Target, CRISPR-associated endoribonuclease Cas2 from Halobacteria: MVYVVAVYDVEADRTRLFLNFLRRYLTHVQNSVFEGEITDGDLEEVKGQLDSMLEPGESVIVYRMSSEQYVSRTVYGDDPTEDSQFL

Starting nanobody, numbered sequentially along the chain: QVQLQESGGGLEQPGGSLRLSCATSGVLSSFTKIGWYRQAPGKQRELVATFFSEVLIFYADFVEGRFTISRDNAKNTVYLQMNGLRPEDTAVYYCHAERFIRGRAATEEYWGQGTQVTVSS

Backbone model:
Amino acid sequence: MVYVVAVYDVEADRTRLFLNFLRRYLTHVQNSVFEGEITDGDLEEVKGQLDSMLEPGESVIVYRMSSEQYVSRTVYGDDPTEDSQFL
Amino acid sequence: QVQLQESGGGLEQPGGSLRLSCATSGVLSSFTKIGWYRQAPGKQRELVATFFSEVLIFYADFVEGRFTISRDNAKNTVYLQMNGLRPEDTAVYYCHAERFIRGRAATEEYWGQGTQVTVSS
Repeated sequence: MVYVVAVYDVEADRTRLFLNFLRRYLTHVQNSVFEGEITDGDLEEVKGQLDSMLEPGESVIVYRMSSEQYVSRTVYGDDPTEDSQFL
Repeated sequence: QVQLQESGGGLEQPGGSLRLSCATSGVLSSFTKIGWYRQAPGKQRELVATFFSEVLIFYADFVEGRFTISRDNAKNTVYLQMNGLRPEDTAVYYCHAERFIRGRAATEEYWGQGTQVTVSS
């Protein structure tokens, strides 16, 4: 179990999609902010779903706290400038 | 660019109190994270206390209820009230803020220049 705070920055017409998804795993605080304890397995599942849901320019920050003293963060999402690369 | 300016550091006796201020040029509600780190000589910088967004507060375990973070949105200022000061609280205290870069899957972060807190033995 880790304690996390998740904040998302998505298009206004897509905020309900992310709210409905994240509330399955975390507690909605207000606006685009969620928090709670989550297993590492569930957090990996959240990451996988966010990778498929996020559109270019949208992102989610996940702040992790371990032992209430450590903060690490991960930003999920694609940088639109990198999406301009051809395959 | 957001500027962060700390003030309120100084010399104090053990058990004393100080109030740190961090004035920002940005609107406080725009930050996903804003709060306080500290760095003692020879040590790595460590989180002391922070807001996540406007409402969630996190304190490091070493705070042990002695410090309180607060904010004044009208003044775009975040405070750290430090009570029960101990010599081990001696460090440079930094204000830190983070927010989304609009239109990108990235964040930007800001640091102040720091304010010295010294607690004598």

All structures and outcomes here are computed predictions, and none has been checked by experiment.

## Candidate 1

Q: What does E98L/R104Q, in the binder's CDR3, do?

A: Predicted binding is greatly reduced. Binder E98 normally hydrogen-bonds to target Y63 and forms a salt bridge with target R73, while binder R104 pairs with target D79. Neutral replacements cannot keep these charge pairs, which may explain why no reliable pose emerges.

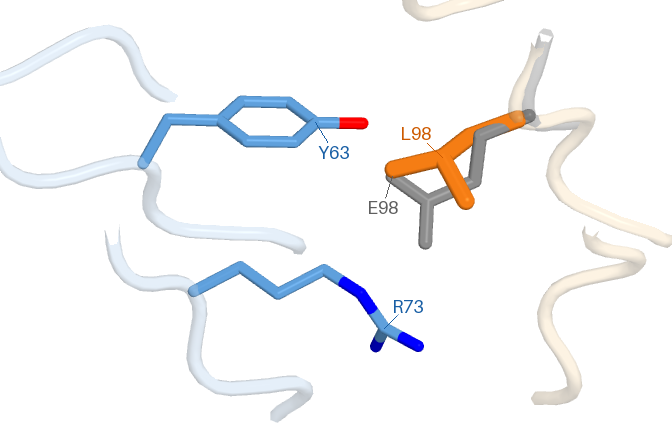
E98L overlaid on the incumbent's pose, with the old side chain gray, the new one orange, and target Y63 and R73 blue. Only one of the repeated predictions is pictured each time, with dashes for its possible hydrogen bonds; some don't hold up in repeat predictions, and the text doesn't count them.

## Candidate 2

Q: How does F100M/R104S, also in CDR3, fare?

A: Predicted binding is essentially unchanged, so the starting design remains the incumbent. In a shifted pose, methionine keeps phenylalanine's packing against target V7 and I61 but trades Y8 and D9 for S59. Binder S104 hydrogen-bonds to target S59 through backbone. The salt bridges to target D79 and R73 disappear, perhaps offset by new packing elsewhere.

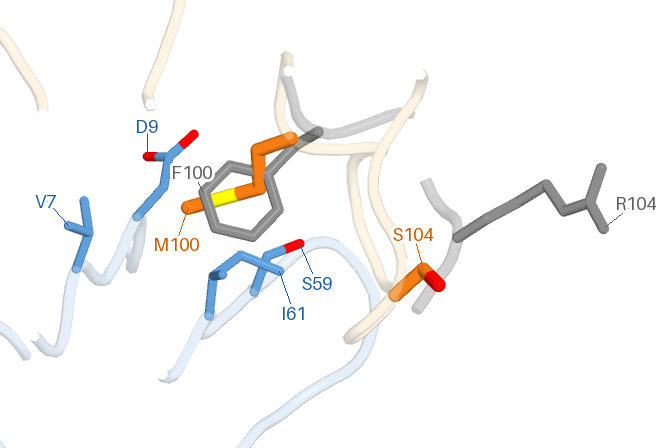
F100M/R104S near target V7, D9, S59 and I61, with the incumbent overlaid on the new pose.

## Candidate 3

Q: What follows from E98R/G103H in CDR3?

A: This is a far poorer predicted binder, with no dependable placement. Arginine would put a positive charge beside target R73, glutamate's former partner, so repulsion is plausible. Histidine also adds bulk where glycine grazed target G57 and P80.

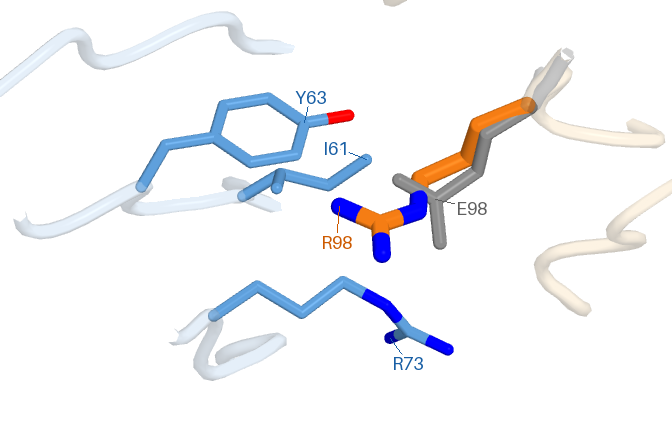
E98R overlaid on the incumbent's pose, beside target I61, Y63 and R73.

## Candidate 4

Q: What about K33S/E109Q, in CDR1 and CDR3?

A: Predicted binding is improved, and this becomes the incumbent. Serine packs against target Y63 as lysine did, while glutamine reaches target R73 where glutamate had no steady contact. Binder E98 gains packing on target I61, and binder D61 no longer sits near the like-charged target E68. Either change could be responsible.

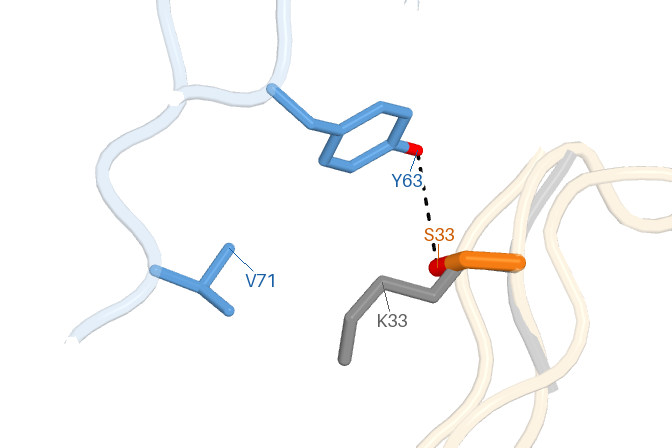
K33S with target Y63 and V71.

## Candidate 5

Q: How does T32W/G103M, in CDR1 and CDR3, compare?

A: It is predicted to bind much worse and finds no convincing pose. Threonine's hydrogen bond to target Y63 gives way to a bulky ring that may not fit. Methionine could also restrict the loop where glycine skimmed target G57.

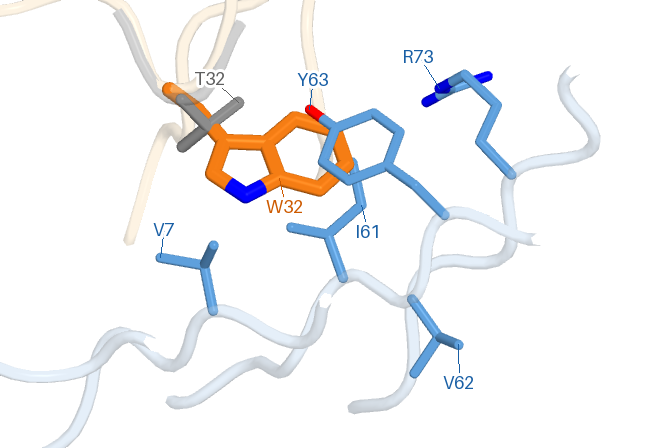
T32W overlaid on the incumbent's pose, near target V7, I61, Y63 and R73.

## Candidate 6

Q: What happens with T32A/A105G, in the same loops?

A: Predicted affinity is higher, and both changes are carried forward. Binder A32 gives up the hydrogen bond to target Y63. Where binder A105 lay against target G77 and D78, glycine makes backbone-to-backbone hydrogen bonds with G57 and D78, possibly because it lets the loop approach more closely. The pose shifts, and binder Y37 meets target F86.

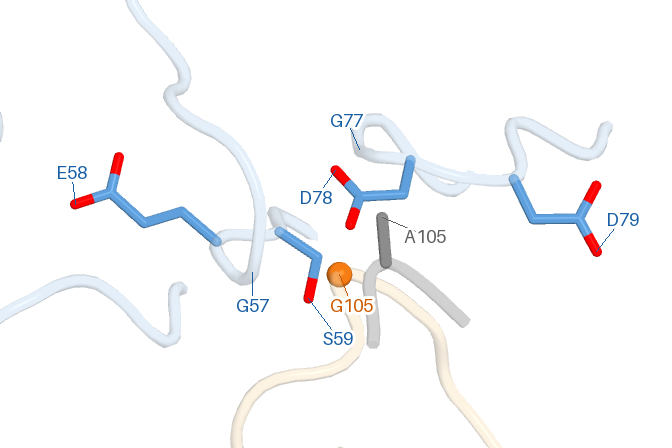
A105G with target G57 to S59 and G77 to D79.

## Candidate 7

Q: What does S53Y/E98W/F100S/G105K do across CDR2 and CDR3?

A: It is predicted to impair binding severely, leaving no trustworthy pose. Tryptophan cannot keep the salt bridge to target R73, and serine lacks the ring that covered target V7 and I61. Binder positions 53 and 105 also grow, so the cause cannot be isolated.

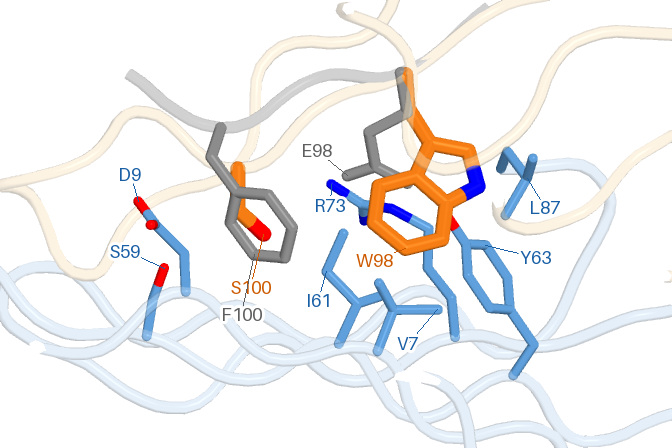
F100S and E98W overlaid on the incumbent's pose, near target V7, I61, Y63 and R73.

## Candidate 8

Q: And F52Y/F58I/H96N/G105S, again in CDR2 and CDR3?

A: Predicted affinity is far lower, and the binder cannot be placed reliably. Binder F52 gains a hydroxyl at its contact with target V5, Y63 and M65, while binder F58 loses the ring lying against target Y3 and M65. Either could disturb packing, as could replacing binder H96 beside target L87 or stiffening the loop at 105.

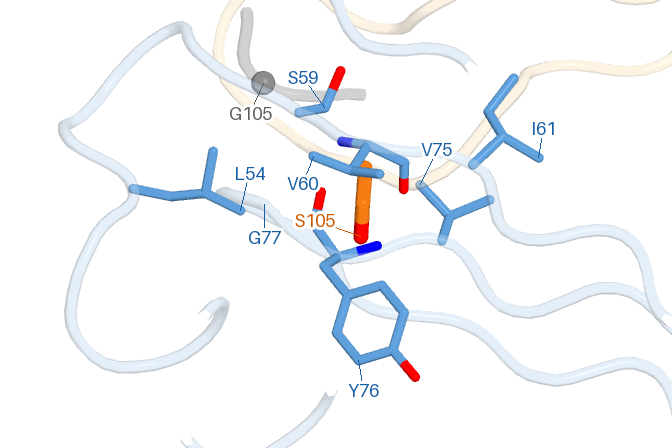
G105S overlaid on the incumbent's pose, near target S59, I61, V75 and G77.

## Candidate 9

Q: What is the effect of V55T in CDR2 with R102N in CDR3?

A: Predicted binding is reduced. Threonine hydrogen-bonds to target Q30 but loses valine's packing against V29, Q30 and V33. Asparagine gives up arginine's salt bridge to target D9. The new bond apparently does not repay these losses.

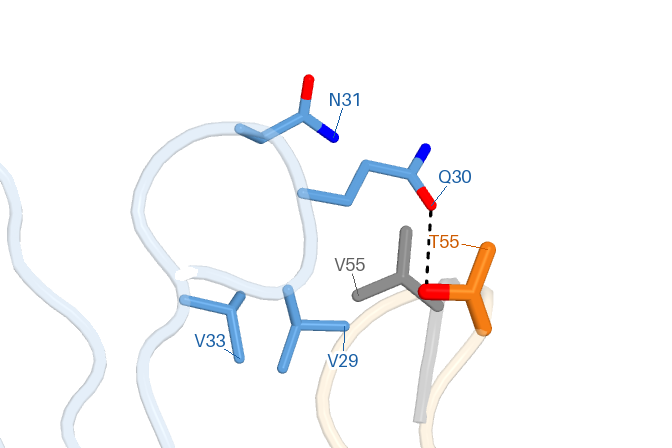
V55T with target V29, Q30, N31 and V33.

## Candidate 10

Q: How does F52W/S53F/V55Y/R102K, mostly in CDR2, fare?

A: It is a much poorer predicted binder, without a credible pose. Larger aromatic side chains may overcrowd CDR2 where it meets target V5, V29 and V33. Lysine keeps the positive charge that paired with target D9.

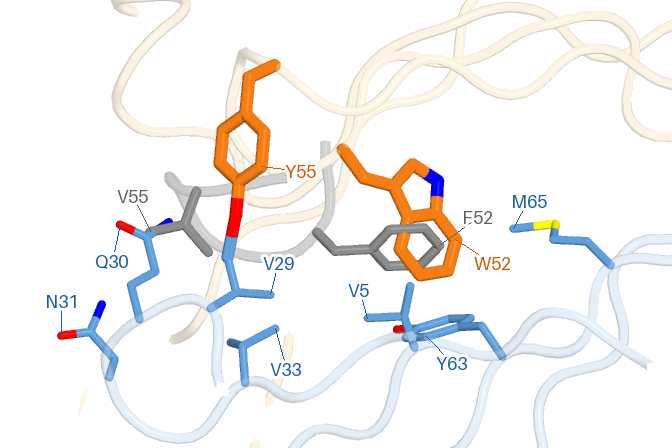
F52W and V55Y with target V5, V29, Q30, V33, Y63 and M65.

## Candidate 11

Q: What comes of A32E/Q109M, in CDR1 and CDR3?

A: Predicted binding is sharply reduced, and no clear pose forms. Glutamate would bring a charge to where alanine brushes target V7, I61 and Y63, probably a costly setting for it. Methionine also removes the polar amide beside target R73 and L87.

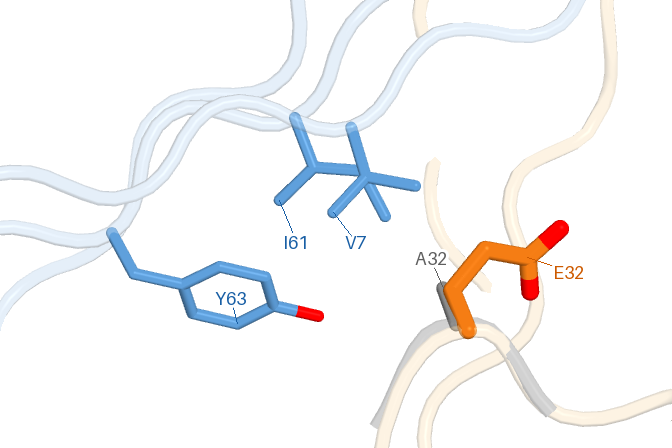
A32E overlaid on the incumbent's pose, beside target V7, I61 and Y63.

## Candidate 12

Q: What does R102E/G103V do in CDR3?

A: The design is predicted to bind far worse. Charge reversal removes the salt bridge to target D9 and may repel it. Valine only grazes target S59 but could constrain the loop: the pose shifts, and binder G105 exchanges its bond to target G57 for one to S59.

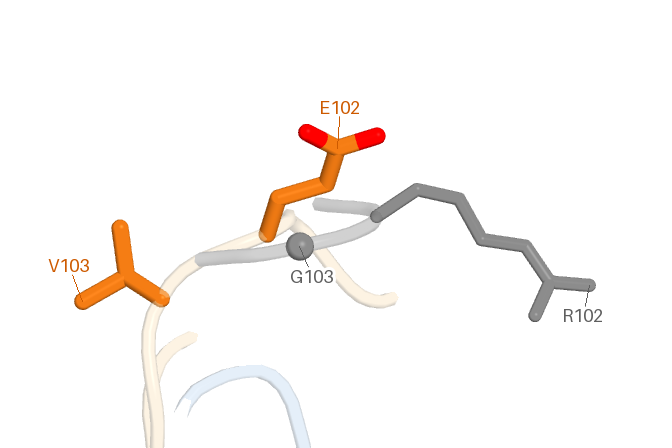
R102E/G103V with the incumbent overlaid on the new pose and no target residue near enough to draw.

## Candidate 13

Q: How does S53G/V55I/R102K/E108G, spanning CDR2 and CDR3, compare?

A: It is a better predicted binder and becomes the incumbent. Isoleucine keeps valine's packing against target V29 and Q30, and binder E54 and I55 both gain backbone hydrogen bonds to Q30. Binder G53 makes only slight contact, and position 108 still has no steady partner. Lysine loses the salt bridge to target D9, so a closer CDR2 fit is the likelier explanation, though no single change is isolated.

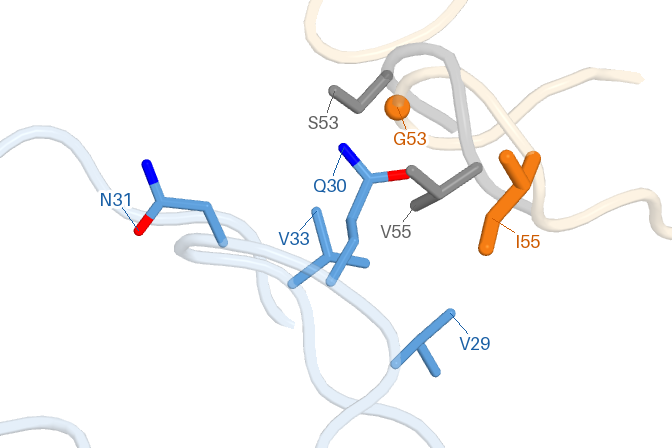
V55I and S53G with target V29, Q30, N31 and V33.

## Candidate 14

Q: What about A32S/G105K, in CDR1 and CDR3?

A: Predicted affinity is lower. Serine keeps alanine's contact with target V7 and adds a hydrogen bond to Y63. Lysine lies against target V75, G77 and D79, with a backbone bond to D79, where the incumbent's glycine makes only light contact. These added contacts do not explain the decline.

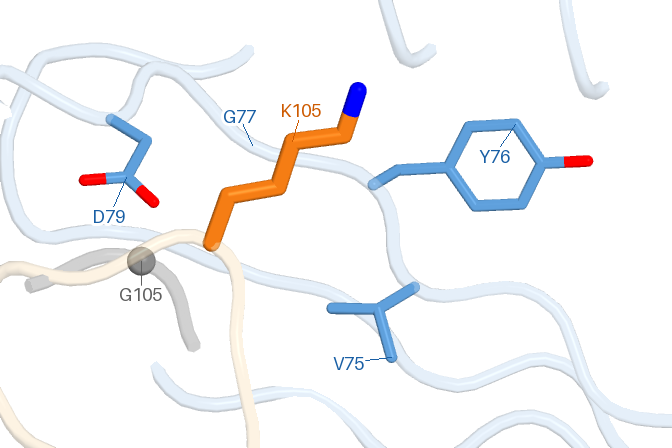
G105K near target V75, Y76, G77 and D79, with the incumbent overlaid on the new pose.

## Candidate 15

Q: What follows from F58I/F100Y/G103A/T107R, in CDR2 and CDR3?

A: These changes are predicted to impair binding greatly, and no reliable pose remains. Binder F58 again loses its ring, and F100 gains a hydroxyl near target V7 and I61. Arginine replaces a threonine that hydrogen-bonds to target R73, risking repulsion. Any of these, or lost flexibility at 103, could contribute.

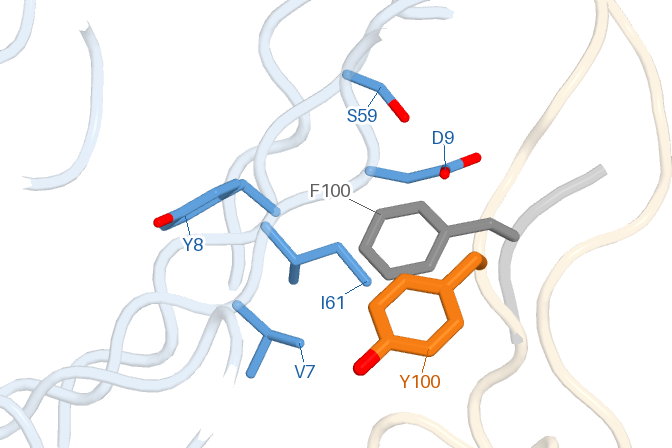
F100Y overlaid on the incumbent's pose, beside target V7, Y8, D9, S59 and I61.

## Candidate 16

Q: What happens with F100R/K102R in CDR3?

A: Predicted binding is strongly reduced. In a shifted pose, binder R102 forms salt bridges with target D9 and E11, where lysine only brushed D9. Binder R100, however, keeps only target V7 from phenylalanine's broad footprint. The charge pairs seem unable to replace that packing.

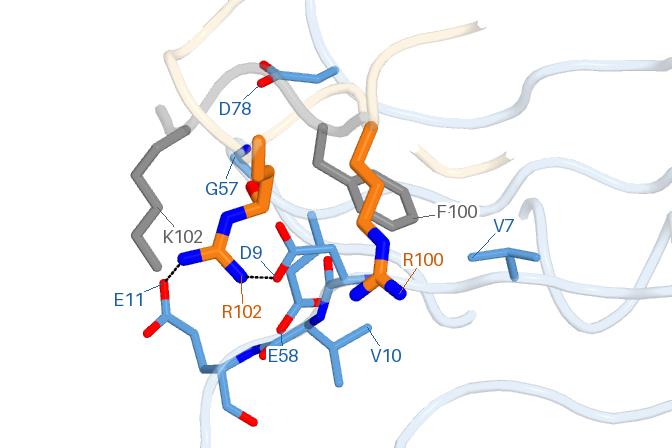
F100R/K102R with target V7, D9, V10 and E11.

## The final design

Candidate 13 is the overall best, carrying T32A/K33S/S53G/V55I/R102K/A105G/E108G/E109Q. It is predicted to bind far better than the start, with moderate confidence in its modelled interface.

Final sequence: QVQLQESGGGLEQPGGSLRLSCATSGVLSSFASIGWYRQAPGKQRELVATFFGEILIFYADFVEGRFTISRDNAKNTVYLQMNGLRPEDTAVYYCHAERFIKGRGATGQYWGQGTQVTVSS

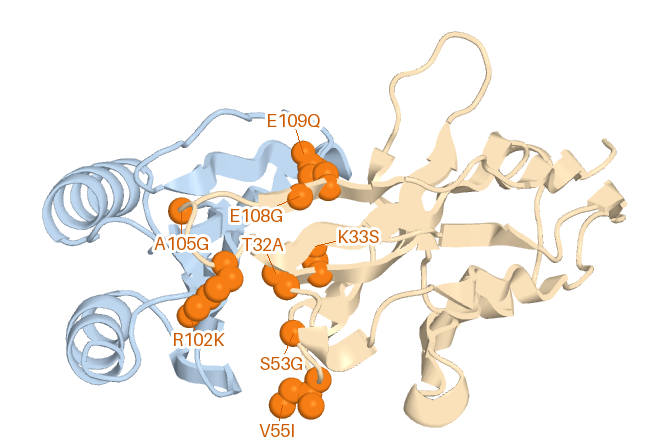
The final complex, with the target pale blue, the binder pale orange and side chains that differ from the start as orange spheres.

## What this target wants

The predictions favor hydrophobic cover for the target's strands: binder F52, L56 and F58 over target Y3, V5, V29 and M65, and binder I55 beside target V29 and Q30. Binder position 100 needs a nonpolar side chain over target V7 and I61, with phenylalanine retained and methionine tolerated in one pairing.

They also favor binder E98 and T107 as polar partners for target R73, with Q109 alongside and E98 also bonding to target Y63. Small residues suit binder positions 32, 33, 53, 103 and 105, with glycine at the last three. A salt bridge from binder 102 to target D9 appears dispensable.

Because every change comes with others, the cautions are inferences: avoid replacing binder E98, adding positive charge near target R73, making binder 100 polar or 102 acidic, and crowding the small positions.